# Antibody contacts on a bacterial 4Fe-4S dicluster protein

This site on a bacterial 4Fe-4S dicluster domain-containing protein poses a mixed chemical problem. Aromatic and aliphatic side chains lie among acidic residues, arginines and exposed backbone, so a binder must cover nonpolar surface without leaving buried polar groups unpartnered. All structures and binding outcomes described here come from computation, not measurement.

Target: MSAVARSAPIRQYLDLGSVTRPRGQVYVLTARCKECRFCIEFCPEDVLAESSETNAKGYRYPIVAAGKEFGCVNCGFCEIVCPEFAIYTVEVN

Starting antibody Fv: VH: QVQLVQSGAEVKKPGASVKVSCKAFGYTQGNPFMHWVRQAPGQGLEWVGWIFDLGLRTRYAQKFQGRVTMTRDTSISTAYMELSRLRSDDTAVYYCARGKKPNRPLVLYYWGQGTMVTVSS VL: DIQMTQSPSSVSASVGDRVTIACQASQSIVNRINWYQQRPGKAPQLLIYKGSNLVSGVPSRFSGSGSGTDFTLTINSLQPEDFATYYCQQSGGQSVTFGGGTKLEIK

Modelled complex:
Amino acid sequence: MSAVARSAPIRQYLDLGSVTRPRGQVYVLTARCKECRFCIEFCPEDVLAESSETNAKGYRYPIVAAGKEFGCVNCGFCEIVCPEFAIYTVEVN
Amino acid sequence: QVQLVQSGAEVKKPGASVKVSCKAFGYTQGNPFMHWVRQAPGQGLEWVGWIFDLGLRTRYAQKFQGRVTMTRDTSISTAYMELSRLRSDDTAVYYCARGKKPNRPLVLYYWGQGTMVTVSS
Amino acid sequence: DIQMTQSPSSVSASVGDRVTIACQASQSIVNRINWYQQRPGKAPQLLIYKGSNLVSGVPSRFSGSGSGTDFTLTINSLQPEDFATYYCQQSGGQSVTFGGGTKLEIK
């Protein structure tokens, strides 16, 4: 698997031991991001961290933090707080 | 220390509107979600919705969709909840509430004293 | 919306008793449950957030447990000031739902 820096983070599925837990996949439109950090600060599961890289306009964008690959619960707060509409989540099975 | 102070009690007729205010005192850094929760006499807590101060986003409980409007005036640190087309079963104490930590938008640490709204003919 | 079913609706107990209050969510909320105490005529007060985290100043006789859909609040060695109504609250989505409440009365 590989990170999709231009359109979406790597998507990973949880094992069967987690089937009762709501799960989400985070997608980032990195070109839209302007580094406000709201999605990182307001994530209830602390799933997001700031990238070490920048988009074409020089902004650091959110990535899934190391060790948090299965932490997203599809709450959608990151989408709500993003002024640029650069991040969203989708429910996964 | 954060303190939330609400406007005084209201008596309204059915069909009217009410606008309740909630002024924040003290340092509230980091948690921009103001919630409204009501409680009818002798009943449990019922969430009305929240407003996100930093982006003018709202979420309302489905029961109140179309009748509630939440706004804020950041220059005076005040949030408002307006409920329209009032009916007798809207009689309740209305609370404002706010979180403490930025990554806990739905954890209600600080509560206002409540505003009694009575709807009667 | 995620529904919260809280039981029992009331309980009578004596000082020193152990009391357990249950909440069930209609879908998994992981550990996104909070617990509130409300004394008559007062606003609710947060006791426990995110499953089992005690708010600073809340006595250690209060504990929260559970994960997924089934959660409990336990009060060990009930004290006179604990007679109040208790509410669970889900914070697993973008909205809030409270349980119906449990009135804890002195026997």
């Amino acid at each position: 698997m590989s990170a999709v820096a231009r359109s979406a983070p790597i998507r990973q599925y949880l094992d069967l031991g987690s089937v009762t837990r709501p799960r989400g996949q985070v997608y980032v439109l990195t070109a839209r991001c302007k580094e406000c950090r709201f999605c990182i600060e307001f994530c209830p599961e602390d799933v997001l961290a700031e990238s070490s890289e920048t988009n074409a306009k020089g902004y650091r964008y959110p990535i899934v933090a190391a060790g948090k690959e299965f932490g997203c619960v599809n709450c959608g707060f990151c989408e709500i707080v993003c002024p640029e509409f650069a991040i969203y989540t989708v429910e996964v099975n | 220390q954060v303190q939330l102070v609400q406007s005084g009690a209201e008596v309204k007729k059915p069909g009217a509107s009410v606008k309740v205010s909630c002024k924040a005192f003290g340092y509230t850094q980091g948690n921009p979600f103001m919630h409204w929760v009501r409680q009818a006499p002798g009943q449990g807590l019922e969430w009305v919705g929240w407003i996100f101060d930093l982006g003018l986003r709202t979420r309302y409980a489905q029961k109140f969709q179309g009748r509630v409007t939440m706004t804020r005036d950041t220059s005076i640190s005040t949030a408002y909840m307006e409920l329209s087309r009032l009916r007798s079963d809207d009689t309740a104490v209305y609370y404002c509430a706010r979180g403490k930590k930025p990554n806990r938008p739905l954890v209600l640490y600080y509560w206002g004293q409540g505003t009694m709204v009575t709807v009667s003919s | 919306d995620i529904q919260m079913t809280q039981s029992p609706s009331s309980v009578s107990a004596s000082v020193g008793d152990r009391v357990t209050i249950a909440c069930q969510a209609s879908q998994s909320i992981v550990n996104r449950i909070n617990w509130y105490q409300q004394r008559p005529g007062k606003a609710p007060q947060l006791l426990i957030y995110k499953g089992s985290n005690l708010v600073s100043g809340v006595p250690s006789r209060f504990s929260g447990s559970g994960s997924g859909t089934d959660f409990t609040l336990t009060i060990n060695s009930l004290q006179p000031e604990d007679f109040a109504t208790y509410y669970c609250q889900q914070s697993g989505g973008q909205s809030v739902t409270f349980g119906g409440g449990t009135k804890l009365e002195i026997k």

HC and LC mark the binder's heavy and light chains, and residues without a chain label belong to the target. Numbering is sequential along each chain and follows no antibody scheme.

In the starting design, HC F33, HC W50, HC P105, HC L106 and LC Q94 gather around target F77, while HC P32, HC F52, HC L54 and HC P102 meet F42. Each variant is compared with the reference, the best design so far.

## CDR-L3 and the heavy-chain loops

Variant 1 changes L to G at HC position 56 and G to D at LC position 92, and predicted binding is improved. HC position 56 has no lasting target contact with either residue. LC G92 only grazes C75, whereas the aspartate lies against R21 and forms a salt bridge. That pairing plausibly outweighs the new proximity of R21 to the like-charged LC R32, although the mutations are not tested separately. Both are carried forward.

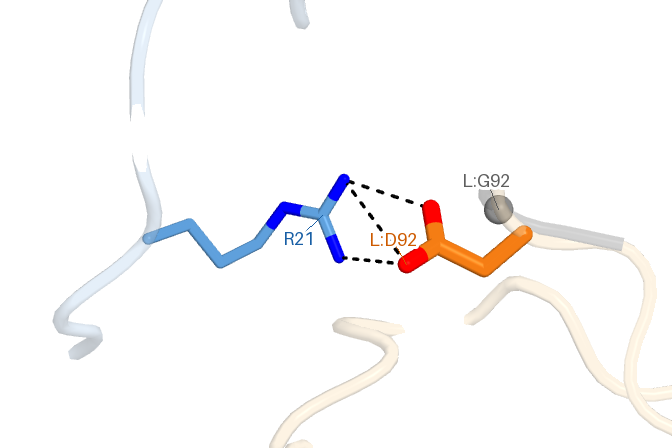
G to D at LC position 92 is shown with target R21, with the old side chain gray, the new one orange and target residues blue. In every panel, a dashed line is a polar contact in that particular model; only those that persist from model to model count as bonds in the text.

Variant 2, with L to H at HC position 106 and D to S at LC position 92, ranks far lower. The serine gives up the salt bridge to R21. The CDR-H3 histidine still meets F77, but HC W50 no longer does. A polar ring may suit this nonpolar cluster less well than leucine, though either mutation could contribute. The reference stays.

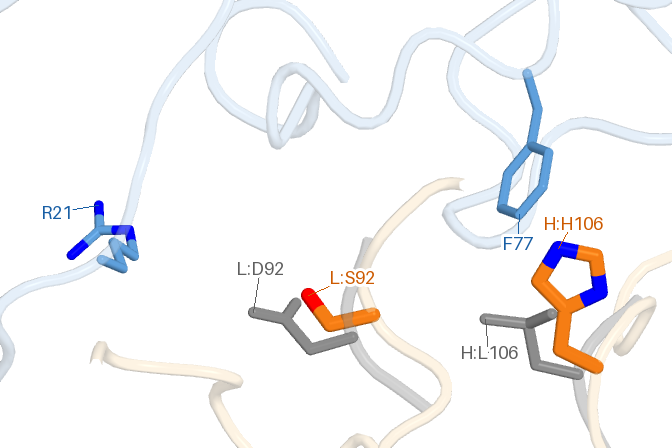
L to H at HC position 106 and D to S at LC position 92 appear with target F77 and R21.

Variant 3 combines R to K at HC position 57 with N to V at HC position 103, and the modelled interaction gets weaker. In CDR-H2, arginine hydrogen-bonds to the backbone of E79 and I80 and rests on F85; lysine, lacking the broad guanidinium group, only leans on I80. In CDR-H3, valine cannot reproduce asparagine's hydrogen bond to D46. HC R104 picks up D46 and P44, but packing around F42 thins. Neither mutation is kept.

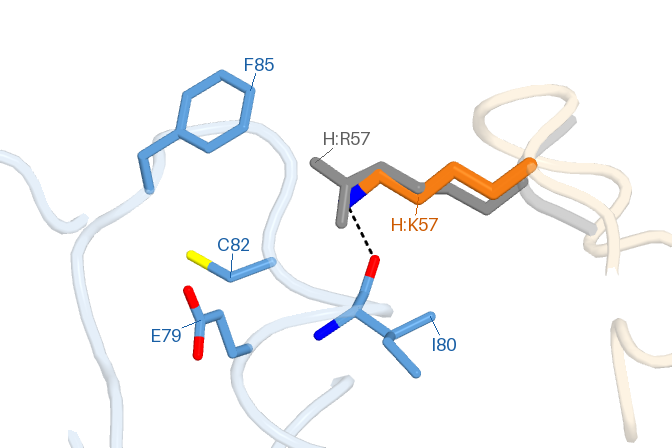
R to K at HC position 57 is drawn with target E79, I80, C82 and F85.

Variant 4 changes R to Y at HC position 59 and L to W at HC position 106, and is strongly disfavored by the calculation. In the reference, HC R59 brushes I80 and HC L106 sits against F77. The variant yields no reliable bound arrangement, so its contacts cannot be read. Crowding by tryptophan near F77 is only a possibility, and the pair is dropped.

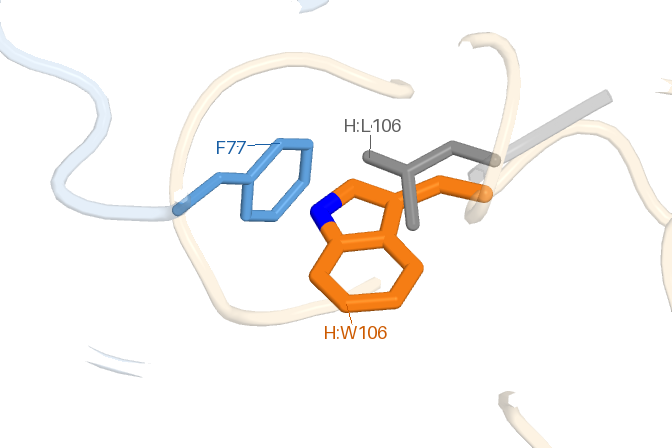
L to W at HC position 106 is shown with target F77.

## CDR-L1 and the surface around F77

Variant 5 introduces S to K at LC position 28 and I to E at LC position 29, leaving predicted binding essentially unchanged. Lysine trades serine's glancing contact with V19 for packing against P22, and glutamate just reaches R21, where isoleucine has no steady partner. LC D92 loses its salt bridge to R21, which suggests that the bridge is dispensable or its loss is offset. The reference stands.

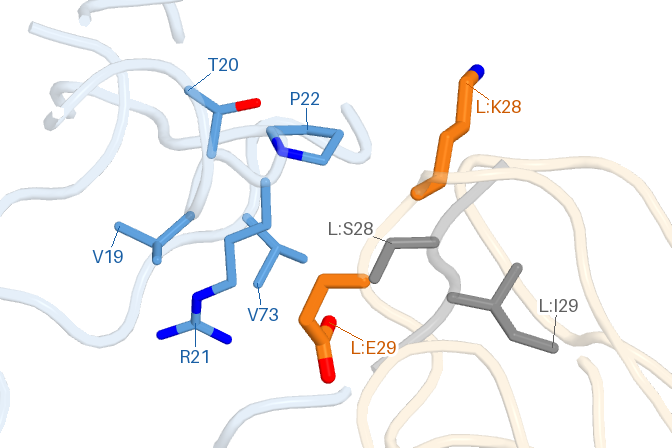
S to K at LC position 28 and I to E at LC position 29 appear with target V19, R21 and P22.

Variant 6, carrying F to V at HC position 33 and W to I at HC position 50, is predicted to bind much worse. Both original rings contact F77, with HC F33 also covering V81 and HC W50 covering I80. With the smaller, branched replacements, the binder cannot be placed with confidence. They probably leave too much of this patch uncovered, and neither is retained.

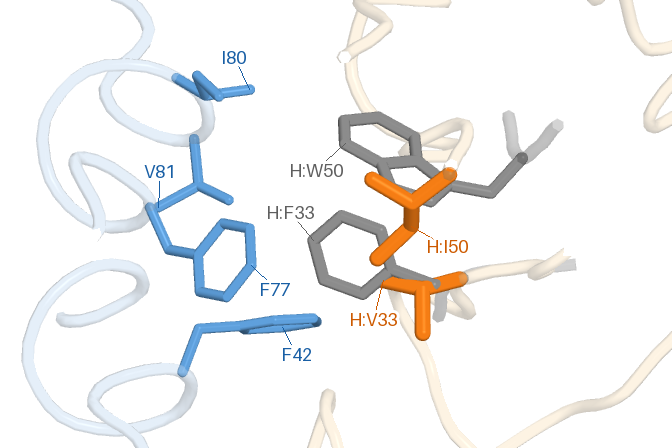
F to V at HC position 33 and W to I at HC position 50 appear with target F42, F77, I80 and V81.

Variant 7 changes N to Y at HC position 103 and R to H at LC position 32, and predicted binding is sharply reduced. Tyrosine loses the hydrogen bond to D46 and finds no stable substitute. Histidine, usually uncharged, still contacts E45, but with a hydrogen bond in place of arginine's salt bridge. HC F52, HC L54 and HC P102 also leave F42. Both polar and packing losses may matter, and the variant is set aside.

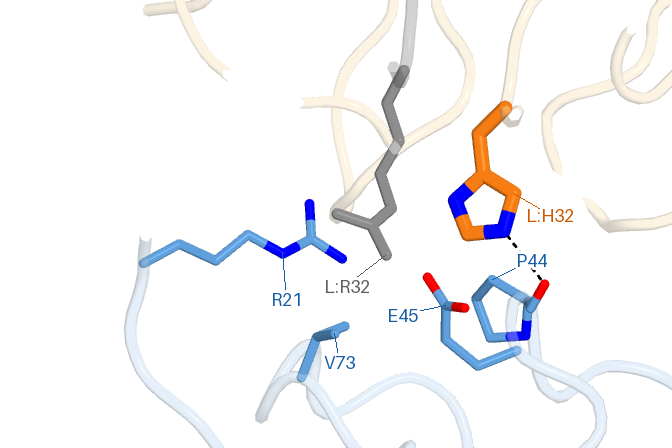
R to H at LC position 32 is drawn with target R21, P44, E45 and V73.

Variant 8, with S to E at LC position 28 and Q to L at LC position 94, ranks about level with the reference. Glutamate exchanges a faint contact with V19 for one with R21. In CDR-L3, leucine keeps glutamine's packing on F77 and I80 and rests against C75 instead of hydrogen-bonding to its backbone. Nonpolar contact may compensate for that bond. Neither mutation is adopted.

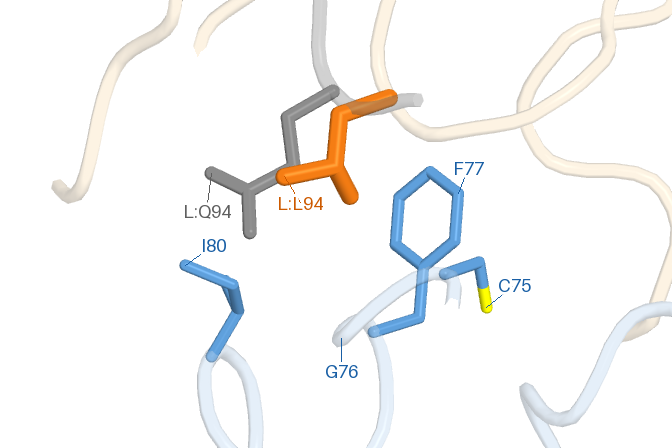
Q to L at LC position 94 is shown with target C75, G76, F77 and I80.

## Heavy-chain loops at the F38–F42 helix

Variant 9 changes L to V at HC position 54 and R to L at HC position 59, and it ranks lower. HC L54 spans F38 and F42, while the shorter valine reaches only F38. HC position 59 also loses its marginal contact with I80. Reduced reach at either position could explain the result, and the reference remains variant 1.

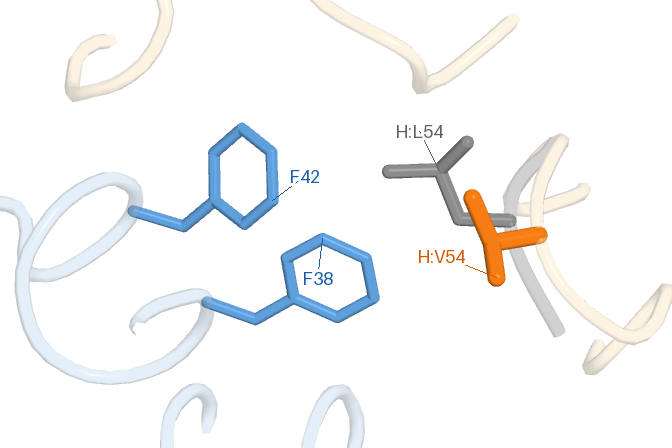
L to V at HC position 54 is drawn with target F38 and F42.

Variant 10 changes G to L at HC position 55 and P to K at HC position 102, and the modelled interaction gets much stronger. Where glycine has no steady contact, the CDR-H2 leucine covers V81 and P83. The CDR-H3 lysine preserves proline's contact with F42 and adds packing and a salt bridge with E41, as suits a hydrocarbon stem with a charged tip.

Elsewhere, HC R57 gains a hydrogen bond to the C82 backbone, while R21 parts from both LC R32 and LC D92. Added nonpolar coverage and the new charge pair are likely contributors, but their shares are unknown. Both mutations enter the reference.

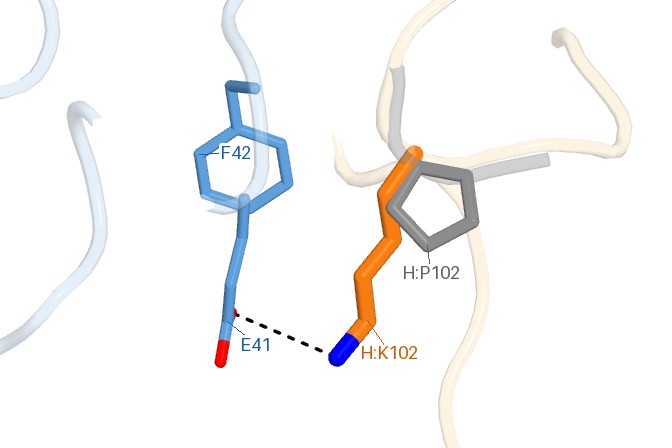
P to K at HC position 102 is shown with target E41 and F42.

## The light chain beside E45

Variant 11 pairs V to S at LC position 30 with R to K at LC position 32, and is predicted to bind about as well as the reference. Neither residue at LC position 30 holds a target contact. Lysine keeps the salt bridge to E45, giving up arginine's packing on V73 but also its proximity to the like-charged R23. LC K50 loses its own bridge to E45. These effects may cancel, and the reference stays.

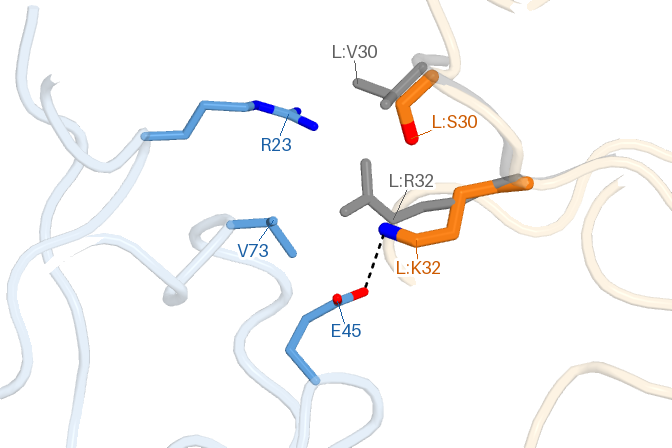
V to S at LC position 30 and R to K at LC position 32 appear with target R23, E45 and V73.

Variant 12 combines R to K at LC position 32 with I to L at LC position 33, and the calculation shows no clear preference. LC position 33 has no persistent target contact before or after. Lysine again pairs with E45 while LC K50 lets go, suggesting that E45 does not need both partners. Nothing is carried forward.

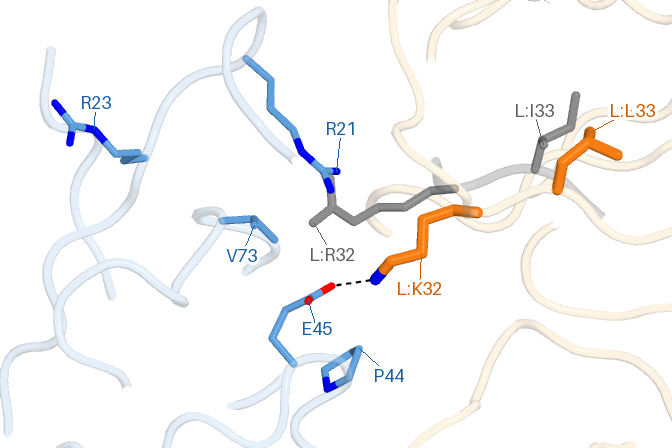
R to K at LC position 32 and I to L at LC position 33 appear with target R23, E45 and V73.

Variant 13, with R to K at LC position 32 and V to A at LC position 96, leaves predicted binding about the same. LC position 96 engages the target in neither form. E45 keeps its bridge to LC position 32 and loses that to LC K50. R21 rejoins LC V30 and LC D92 but also lies near the positive LC K32, possibly offsetting the gain. The reference holds.

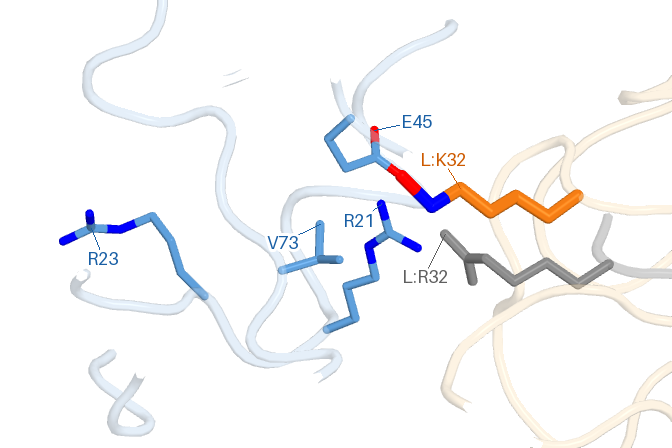
R to K at LC position 32 is drawn with target R21, R23, E45 and V73.

Variant 14 changes M to L at HC position 34 and R to K at LC position 32, and ranks alongside the reference without replacing it. Neither CDR-H1 residue makes a steady target contact, and LC K32 again holds E45 without LC K50. Across these backgrounds, positive charge at LC position 32 seems to matter more than arginine's particular shape.

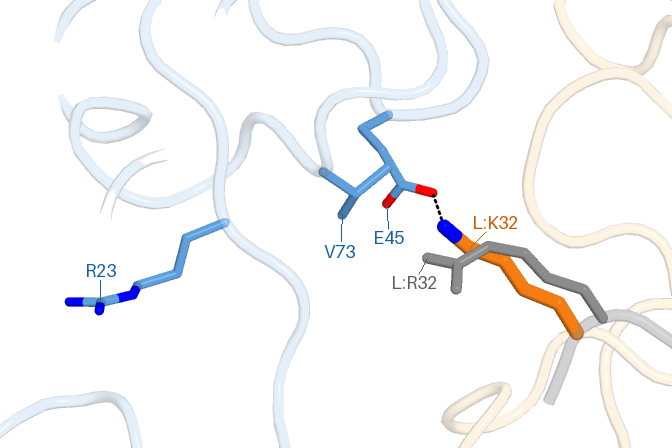
R to K at LC position 32 is shown with target R23, E45 and V73.

## The heavy chain across the helical face

Variant 15 introduces N to I at HC position 31 and D to I at HC position 53, with little change in the modelled interaction. HC I31 reaches F38, which asparagine does not, while HC position 53 remains without a stable partner. HC F33 gains I80, but HC L54 slips off F42, so packing appears mainly to be redistributed. The mutations are not kept.

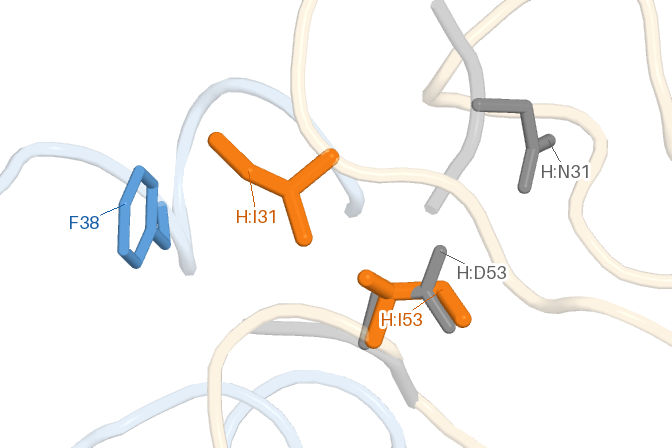
N to I at HC position 31 and D to I at HC position 53 appear with target F38, the old binder overlaid on the new pose.

Variant 16 changes W to F at HC position 50 and R to W at HC position 57, and is predicted to bind far worse. The smaller HC F50 retains F77 but loses I80. HC W57 lies against I80, V81, C82 and F85, yet lacks arginine's hydrogen bonds to the I80 and C82 backbone. The binder shifts, and HC L55 leaves V81. The new packing apparently cannot repay these losses, so the reference stands.

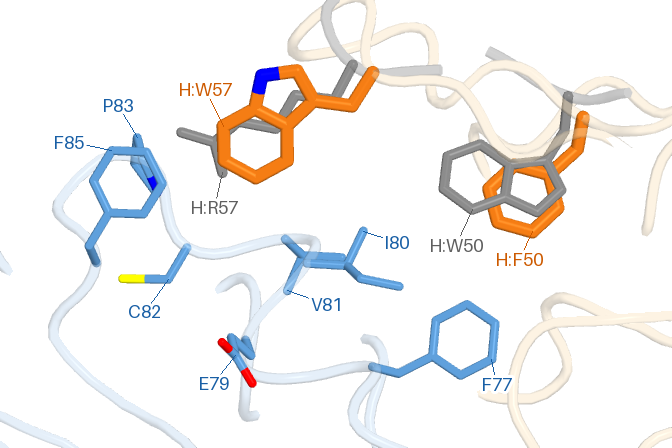
W to F at HC position 50 and R to W at HC position 57 appear with target F77, I80, V81, C82 and F85.

Variant 17, with K to L at HC position 100 and K to R at HC position 102, is neither favored nor disfavored. HC position 100 has no lasting target contact either way. Arginine reproduces lysine's packing on E41 and F42 and its salt bridge to E41, suggesting that either long cation serves. The reference keeps its lysines.

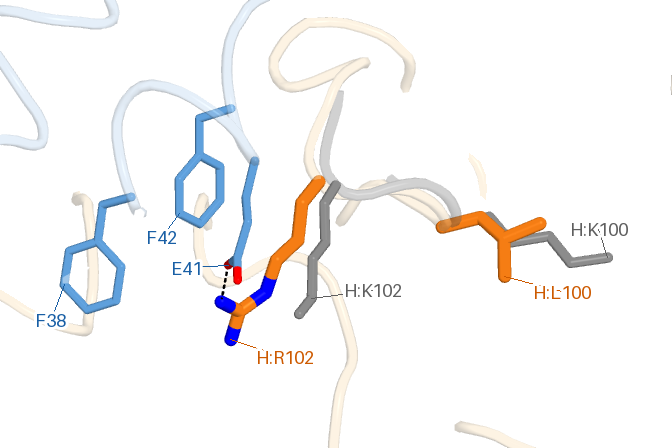
K to L at HC position 100 and K to R at HC position 102 appear with target F38, E41 and F42.

Variant 18 changes W to Y at HC position 50 and L to Y at HC position 106, and predicted binding is reduced. Both tyrosines maintain contact with F77, and HC Y50 also keeps I80. HC R59 and LC Q94 gain backbone hydrogen bonds to C75 and N74, respectively. However, HC L54 leaves F42, HC K102 stops packing against E41, and HC N103 loses D46. Accommodating the tyrosines may disturb that side of the interface, and neither is adopted.

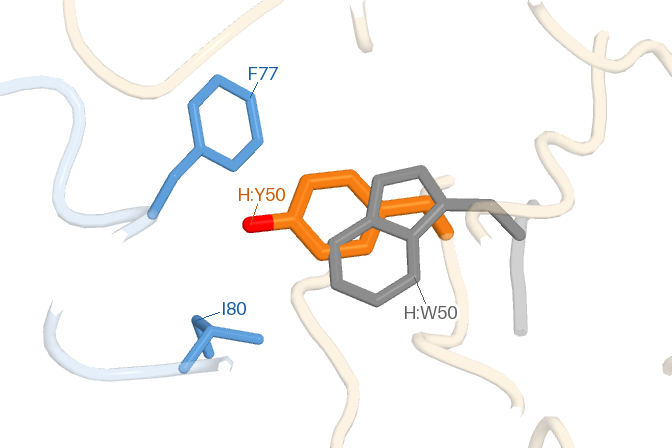
W to Y at HC position 50 is drawn with target F77 and I80.

## The whole interface

Variant 10 is the best design overall, ranking far above the start with a confidently predicted interface. It carries G to L at HC position 55, L to G at HC position 56, P to K at HC position 102 and G to D at LC position 92. In this model, LC D92 pairs with R23.

Final design: VH: QVQLVQSGAEVKKPGASVKVSCKAFGYTQGNPFMHWVRQAPGQGLEWVGWIFDLLGRTRYAQKFQGRVTMTRDTSISTAYMELSRLRSDDTAVYYCARGKKKNRPLVLYYWGQGTMVTVSS VL: DIQMTQSPSSVSASVGDRVTIACQASQSIVNRINWYQQRPGKAPQLLIYKGSNLVSGVPSRFSGSGSGTDFTLTINSLQPEDFATYYCQQSDGQSVTFGGGTKLEIK

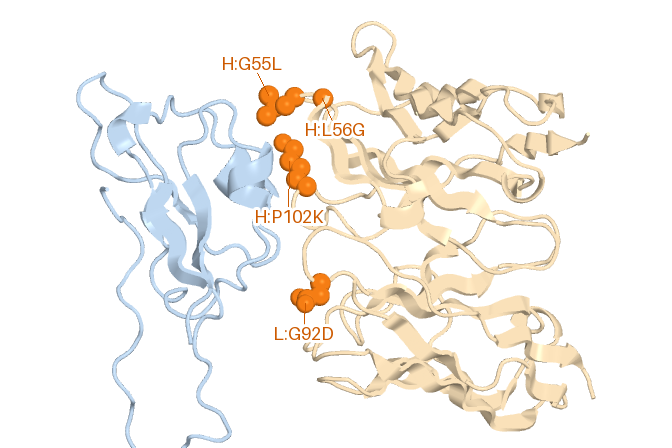
The final complex shows the target in pale blue, the binder in pale orange and side chains that differ from the start as orange spheres.

The predictions favor a nonpolar center over F77, I80 and V81, built from large aromatics at HC positions 33 and 50 and leucine at HC position 106. HC F52, HC L54 and HC L55 extend that cover toward F38, F42 and P83. Glutamine and leucine both appear acceptable at LC position 94.

Around this center, they favor arginine at HC position 57 for the target backbone, asparagine at HC position 103 for D46, and lysine or arginine at HC position 102 for E41 and at LC position 32 for E45. Aspartate at LC position 92 suits the nearby target arginines.

They disfavor variants that shrink the central aromatics or HC L54, put a ring at HC position 106, or remove those polar partners. Because the mutations come in pairs, these preferences for single positions remain inferences. The consistent theme is to extend nonpolar coverage while preserving the charge pairs and hydrogen bonds around it.